# Fitting a helical minibinder to a DUF6585 family protein

A surface built largely from strands and loops poses a mixed chemical problem. Its tryptophans and aliphatic side chains offer nonpolar area, its arginines carry positive charge, and its backbone groups need hydrogen-bond partners if buried. A 67-residue minibinder was edited against such a site on a DUF6585 family protein from Streptomyces.

Target sequence, possibly a single domain: AGAWRLPRTCGGPAARAGARLDLYEHGMTAAVGKRIHVVRFDTTVVRRRWVLCARGVTRALVLVDVDGDRIVLRCGDFGRPARWWPEIRRAVTDAQVPPALAALRRGARLDFGLLWITRDAVGSGRTALRWAQVERIESRNGSVVVRSTGRWQVWATGASGIPNLCVFQALAEHLAGAGRDED

Starting binder: MTKEELKEEITSGLFEIYLFLKNDPDLKEDEKENKKAFKALMKQAKKNMSKKEIKAIKKEMKKEAKQ

In silico complex, binder last:
Amino acid sequence: AGAWRLPRTCGGPAARAGARLDLYEHGMTAAVGKRIHVVRFDTTVVRRRWVLCARGVTRALVLVDVDGDRIVLRCGDFGRPARWWPEIRRAVTDAQVPPALAALRRGARLDFGLLWITRDAVGSGRTALRWAQVERIESRNGSVVVRSTGRWQVWATGASGIPNLCVFQALAEHLAGAGRDED
Amino acid sequence: MTKEELKEEITSGLFEIYLFLKNDPDLKEDEKENKKAFKALMKQAKKNMSKKEIKAIKKEMKKEAKQ
């Protein structure tokens, strides 16, 4: 496979034994320390975290594969986080949204931490809103907020608490907007 | 990065971690690391924000966690 074909955000400040990130169409490899991790975008769980580092604390993506292997990608470990961070989110979204929509159409419930969704509703625990009742799903101050029509606010949770937040947001935008399409 | 952008990033991180710690009891293996990260981020907040601003943030975090 072409290790350096595409990414502009690969490697740390020096492409030496420390950190290297290579993104491919369906997955990525990450060399962190003495290990090389392989992650598929269609099955990974991505979480946004703040993690300790030598300078105090920094943002990171934490990816967990189907085998439970955990990768921590700190913003400072690889060059150009403004490019690779959204690229990973986009790749995960592109890989996971179509099969998630198919599952929803079959009546599945998909869990995103404290939040869950179905074809008909978004909820938390025992409380649910039908998609027509959802006025807004938004991010502010590190929170994801779900607001109901005619209500002040229904749920808020930290973005770090939502696994695959990018997938949740894309699904919610699709499902909340579905009733507004005209033919 | 501007000073206002740094303040927003720190504020966002404090909210994010705090709400996670209060609202996601099933992720115990991350709890210890997240508490440490919260403390470290609070130290950065104290270096970059007034006591009034920090007090307001703490009040808002507690308010949102109870919903």

All structures and binding changes here came from a computational model, and none was measured. Each step made one or more swaps in the reference, the best design up to that point. At the outset this was the starting binder, which the model could not place reliably on the target.

## Step 1: E9F

The E9F variant showed poorer predicted binding. The swap replaced an acid in helix 1 with an aromatic ring, but neither binder had a dependable placement, so contacts could not explain the loss.

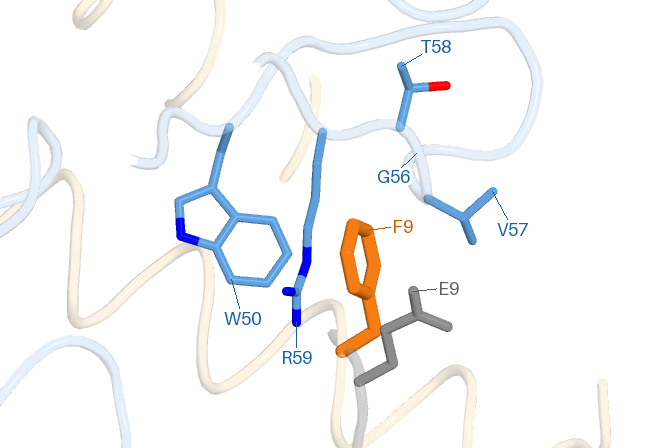
Binder swap E9F near target W50, V57 and R59, with the old side chain gray, the new one orange and target residues blue. Each close-up shows one of several predicted models, with close polar atoms joined by dashes; the text follows the consensus of the predictions, so the two can differ.

## Step 2: E9Q/I17E/F20I

This variant was predicted to bind the target worse. Helix 1 lost one charge, gained another in place of an isoleucine, and gave up a ring. Its placement stayed uncertain, leaving the cause unknown.

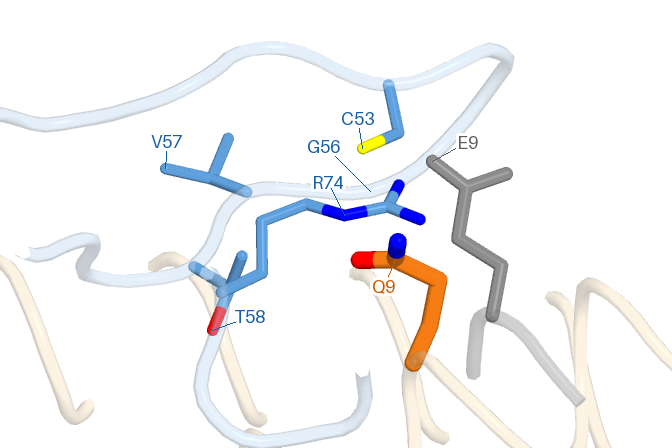
E9Q near target C53, V57 and R74, with the old binder laid onto the new pose.

## Step 3: S12E/E64L

Compared with the reference, S12E/E64L produced tighter predicted binding, and a defined interface emerged. E12 in helix 1 formed salt bridges with target R48 and R59, while L64 in helix 3 had no consistent partner. Charge pairing may have settled the binder, although neither swap was tested alone. Both were carried forward.

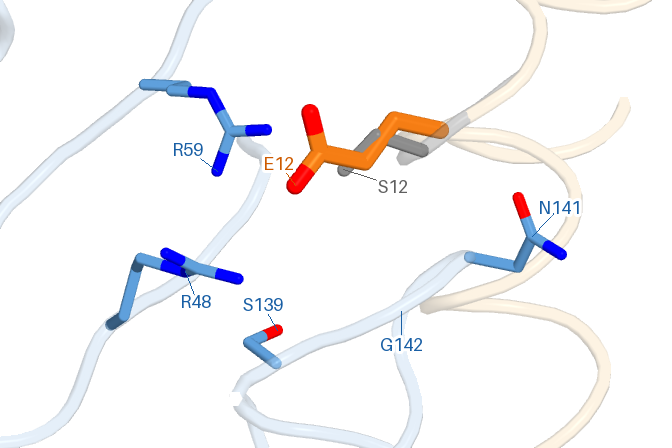
S12E with target R48, R59 and N141.

## Step 4: F20R/D24E

The model classed F20R/D24E as affinity-reducing. F20 in helix 1 had rested against target S160 and G161, and loop residue D24 had grazed target L114 and G161. The variant could not be placed reliably. A flexible, charged arginine may have covered that small-residue patch less well than a flat ring.

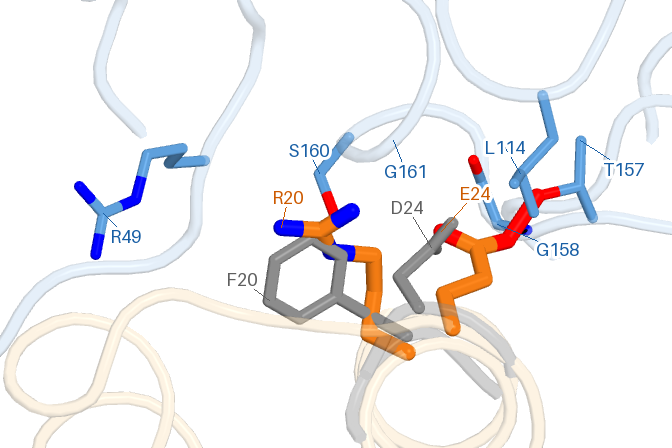
F20R and D24E with target R49, L114, S160 and G161.

## Step 5: I17M/E33F/K36G

This variant showed much poorer predicted binding. I17 in helix 1 had leaned on target W50, while in helix 2, K36 had lain against target L52 and E33 had brushed it. The defined pose was lost. Glycine removes a side chain and tends to destabilize helices, but any of the swaps could have contributed.

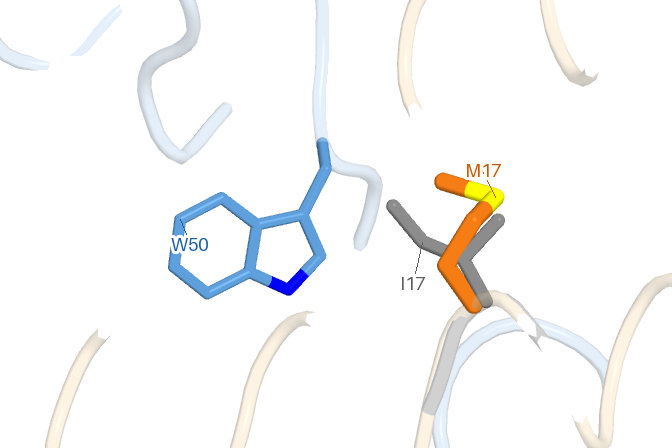
I17M beside target W50, with the variant laid onto the earlier pose.

## Step 6: F15W/F20K

The F15W/F20K variant was expected to bind worse. In helix 1, F15 had met target N141, and F20 had covered target S160 and G161. With a larger ring at 15 and a cation at 20, placement became uncertain. The result echoed step 4, again without isolating position 20.

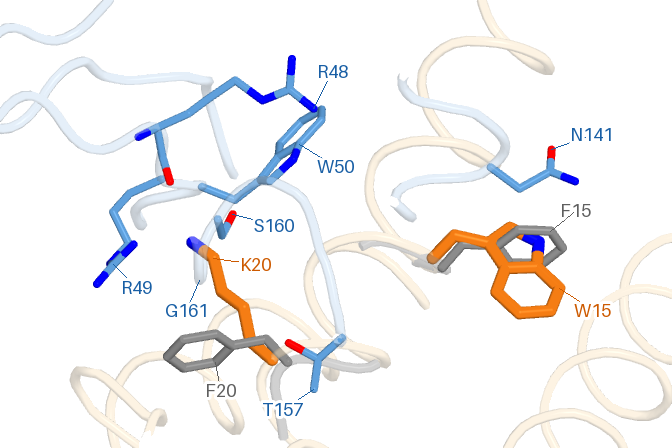
F20K and F15W near target N141, S160 and G161, with the variant laid onto the earlier pose.

## Step 7: E12S/E16D/A40I

Against the reference, these swaps produced far tighter predicted binding. In helix 1, the restored S12 gave up the salt bridges of E12, instead touching target N141 and hydrogen-bonding to the G142 backbone. D16 lost the bridge that E16 had made to target R48, but kept hydrogen bonds to W50 and S160 and added one to the A159 backbone. The shorter acid may have fitted this cluster of donors more closely.

In helix 2, A40 had only skimmed target L52 and V57, whereas the larger I40 settled against G56 and V57. Binder E9 also gained a salt bridge to target R59, and binder A37 reached target V57. The swaps shared the credit, and all were kept.

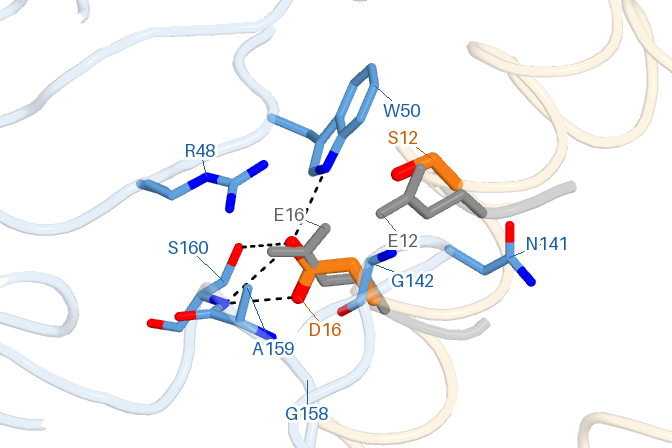
E16D and E12S with target W50, N141, G142, A159 and S160.

## Step 8: N23L

N23L was classed as affinity-enhancing in the model. N23 in helix 1 had touched target L114 and hydrogen-bonded to the A156 backbone. Leucine kept only the L114 contact, suggesting that a nonpolar side chain here was worth more than the hydrogen bond. This variant became the reference.

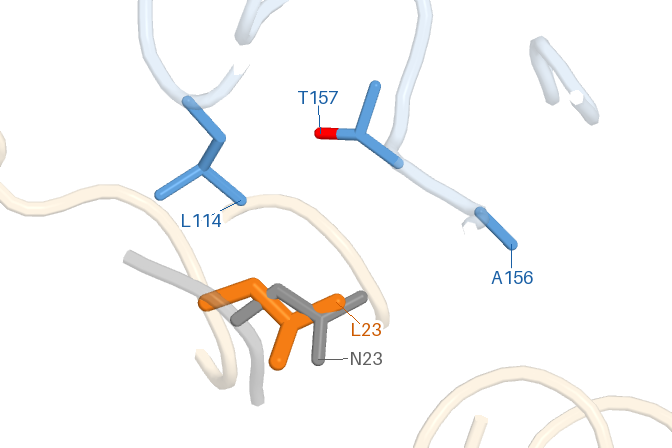
N23L with target L114, A156 and T157.

## Step 9: S12D/A37E

The S12D/A37E variant showed far poorer predicted binding. D12 in helix 1 kept serine's hydrogen bond to the target G142 backbone and added one to N141. E37 in helix 2 touched target L52 as well as alanine's partner, V57. Added contacts thus did not explain the loss. One possible cost was stripping water from a carboxylate beside nonpolar side chains.

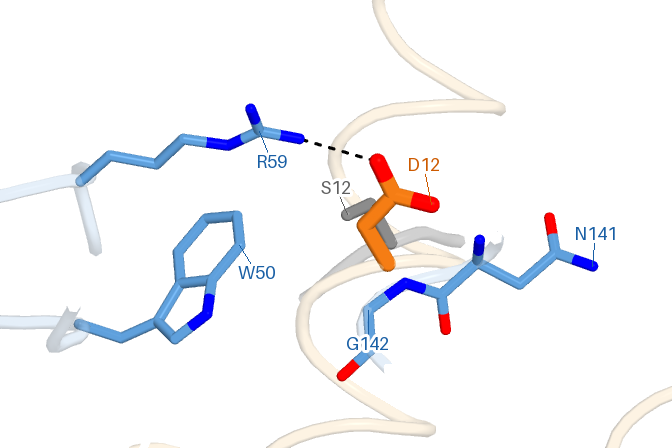
S12D with target W50, R59, N141 and G142.

## Step 10: L19V/L23A/L64F

This variant was predicted to bind much worse and lost its defined pose. In helix 1, L19 had covered target T157 and G158, and L23 had met L114. L64 in helix 3 had by now come to rest on target A156. Shortening the first two leucines may have left gaps, or the new ring may have crowded its neighbours.

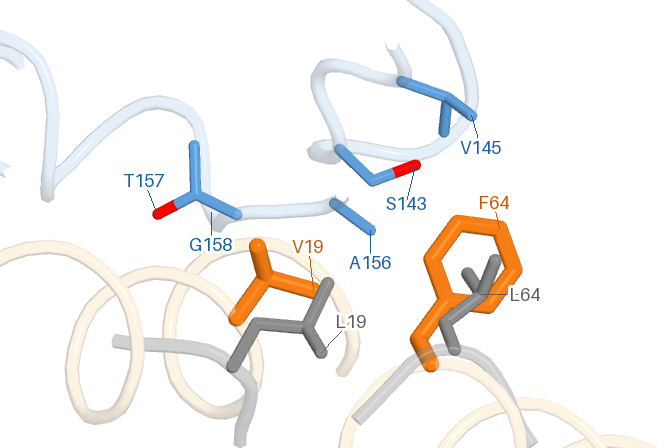
L64F and L19V near target A156, T157 and G158, with the variant laid onto the earlier pose.

## Step 11: E9F

On this reference, E9F produced far looser predicted binding. F9 retained glutamate's contact with target W50 but could not form its salt bridge to R59. Binder S12 also lost its hold on target N141 and G142, and binder L64 left target A156. In this background, the swap appeared to disturb the fit well beyond position 9.

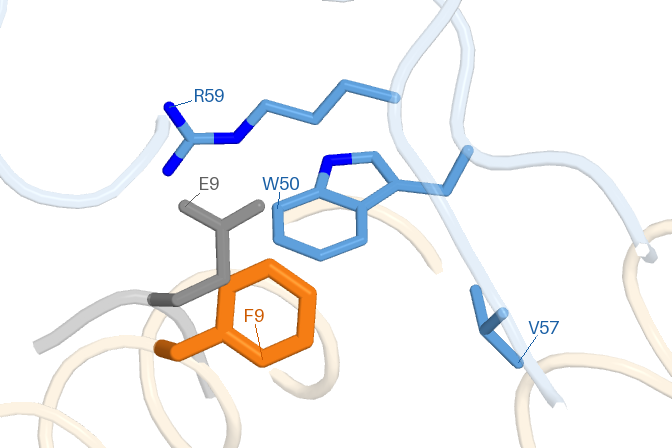
E9F with target W50, V57 and R59.

## Step 12: Q67N

The model classed Q67N as strongly affinity-reducing. Q67, at the binder's C-terminus, had lain against target W155 and hydrogen-bonded to the A156 backbone. With the amide one methylene shorter, placement became unreliable. Reach may have mattered in this particular arrangement of the binder.

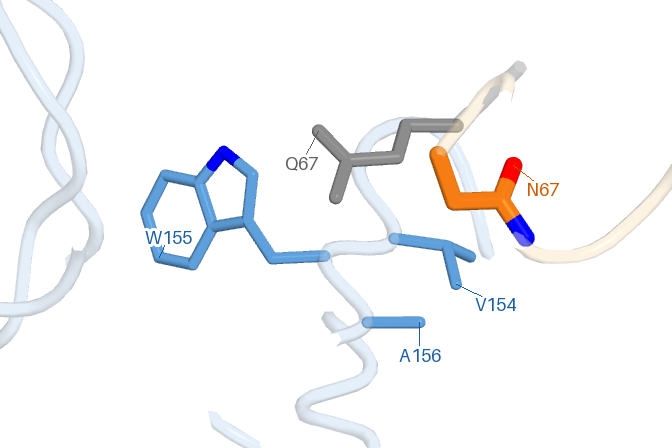
Q67N near target V154, W155 and A156, with the variant laid onto the earlier pose.

## Step 13: D30Y/K36E/Q67N

This variant showed essentially unchanged predicted binding, in a different pose. D30 in helix 2 had formed salt bridges with target R49 and R70; Y30 instead touched V154 and hydrogen-bonded to its backbone. E36 and N67 found no lasting partners, giving up target L52 and W155/A156, respectively. Because the binder had moved, the tie did not show that the old contacts were dispensable. The reference stayed.

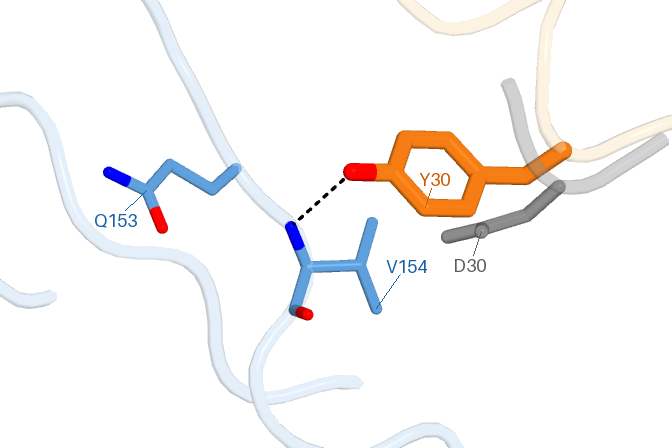
D30Y with target Q153 and V154, with the old binder laid onto the new pose.

## Step 14: L19D/Q44F/Q67W

This variant was predicted to bind about as well, also in a changed pose. D19 met target N141 rather than T157 and G158. Q44 in helix 2 had skimmed target R55 and G56, and Q67 had held W155 and A156, but neither aromatic replacement made a stable contact. The contacts did not explain the tie, and the swaps were dropped.

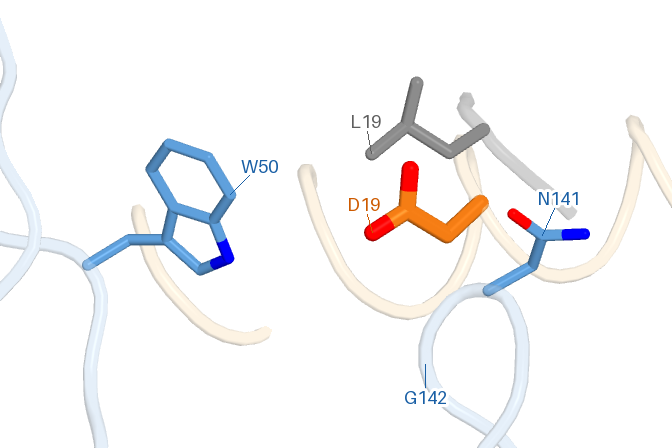
L19D with target W50, N141 and G142, with the old binder laid onto the new pose.

## Step 15: E9F/D30Y

Relative to the reference, E9F/D30Y produced much looser predicted binding and no dependable placement. The swaps removed the acids that had paired with target R59 and with target R49 and R70. Losing anchors on both helices was a plausible cause, although E9F alone had already been costly.

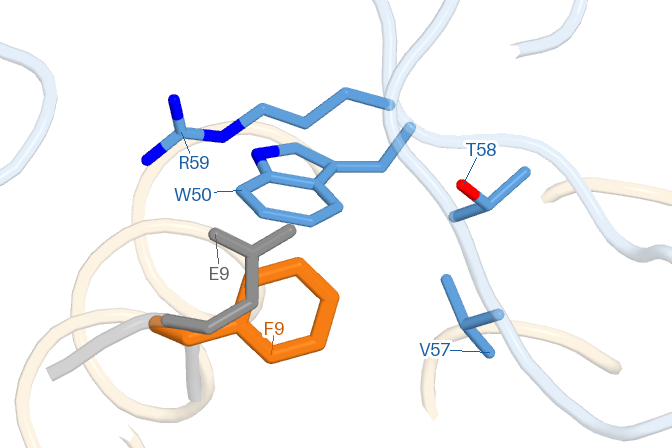
E9F near target W50, V57 and R59.

## Step 16: E9F/F15V/Q67N

This combination was computed to be affinity-enhancing. F9 lay against target W50 and R59, replacing the salt bridge with close contact, as a ring can do beside arginine. V15 met target N141 more fully than F15 had. N67 kept glutamine's contact with target W155 and its hydrogen bond to the A156 backbone, and also nestled against A156.

Elsewhere, binder S12 exchanged its bond to target G142 for contact with W50, binder E33 reached target V51, and binder L64 gained a backbone hydrogen bond to target Q153. E9F and Q67N had each been very unfavourable alone, so their effects depended on context. The smaller V15 may have let the binder reseat, but F15V was never tested by itself. All three were carried forward.

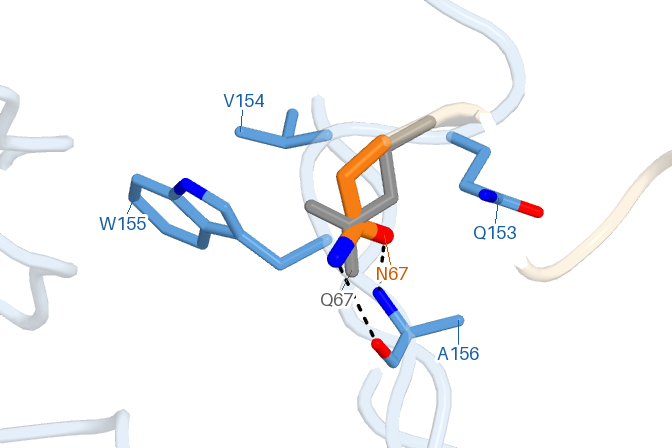
Q67N with target Q153, W155 and A156.

## Step 17: K63E

The K63E variant showed about the same predicted binding. K63 in helix 3 had only brushed target W152 and Q153, and E63 made no persistent contact. Tolerance of a charge reversal suggested a peripheral position. The reference was retained.

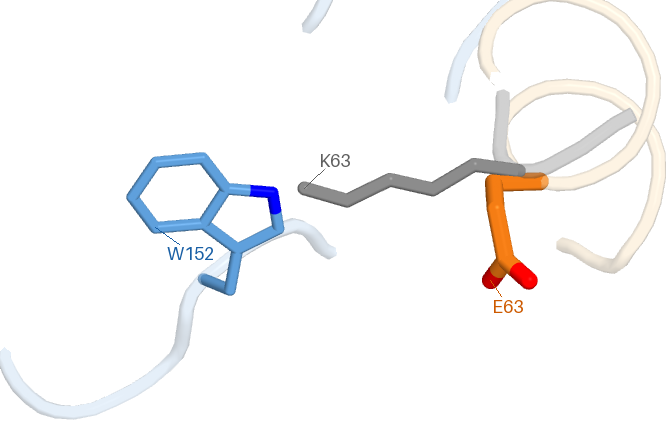
K63E beside target W152.

## The resulting design

The best design came from step 16 and differed from the start by E9F/F15V/E16D/N23L/A40I/E64L/Q67N. It had a confidently modelled interface and far better predicted binding than the starting binder.

Final binder: MTKEELKEFITSGLVDIYLFLKLDPDLKEDEKENKKAFKILMKQAKKNMSKKEIKAIKKEMKKLAKN

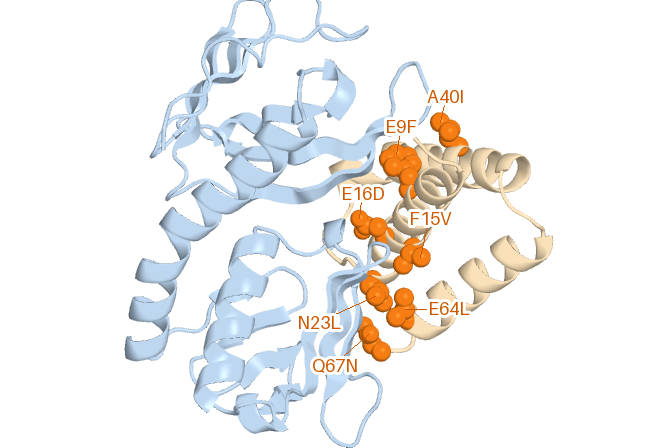
The final complex, with the target pale blue, the binder pale orange and side chains that differ from the start as orange spheres.

## What the target wants from a binder

The predictions favoured a short acid at binder position 16, hydrogen-bonded to target W50, S160 and the A159 backbone. Around it, binder F9, the small S12 and I17 flanked target W50, V15 met N141, L19 covered T157 and G158, and F20 lay over R49, S160 and G161. Leucine was preferred to asparagine at 23, although binder P25 supplied the contact with target L114 in the final model.

On helix 2, the favoured arrangement set an acid at 30 against target R49 and R70, E33 and K36 along target L52, and aliphatic A37, I40 and L41 around target V57. At the C-terminus, L64 and an amide at 67 engaged the target strand from Q153 to A156.

The predictions argued against cations at 20, new acids at 12 and 37 together, and the combinations that trimmed L19 and L23 or put glycine at 36, though these warnings all came from grouped swaps. Above all, they favoured judging positions together: F9 and N67 improved predicted binding only when introduced jointly with V15.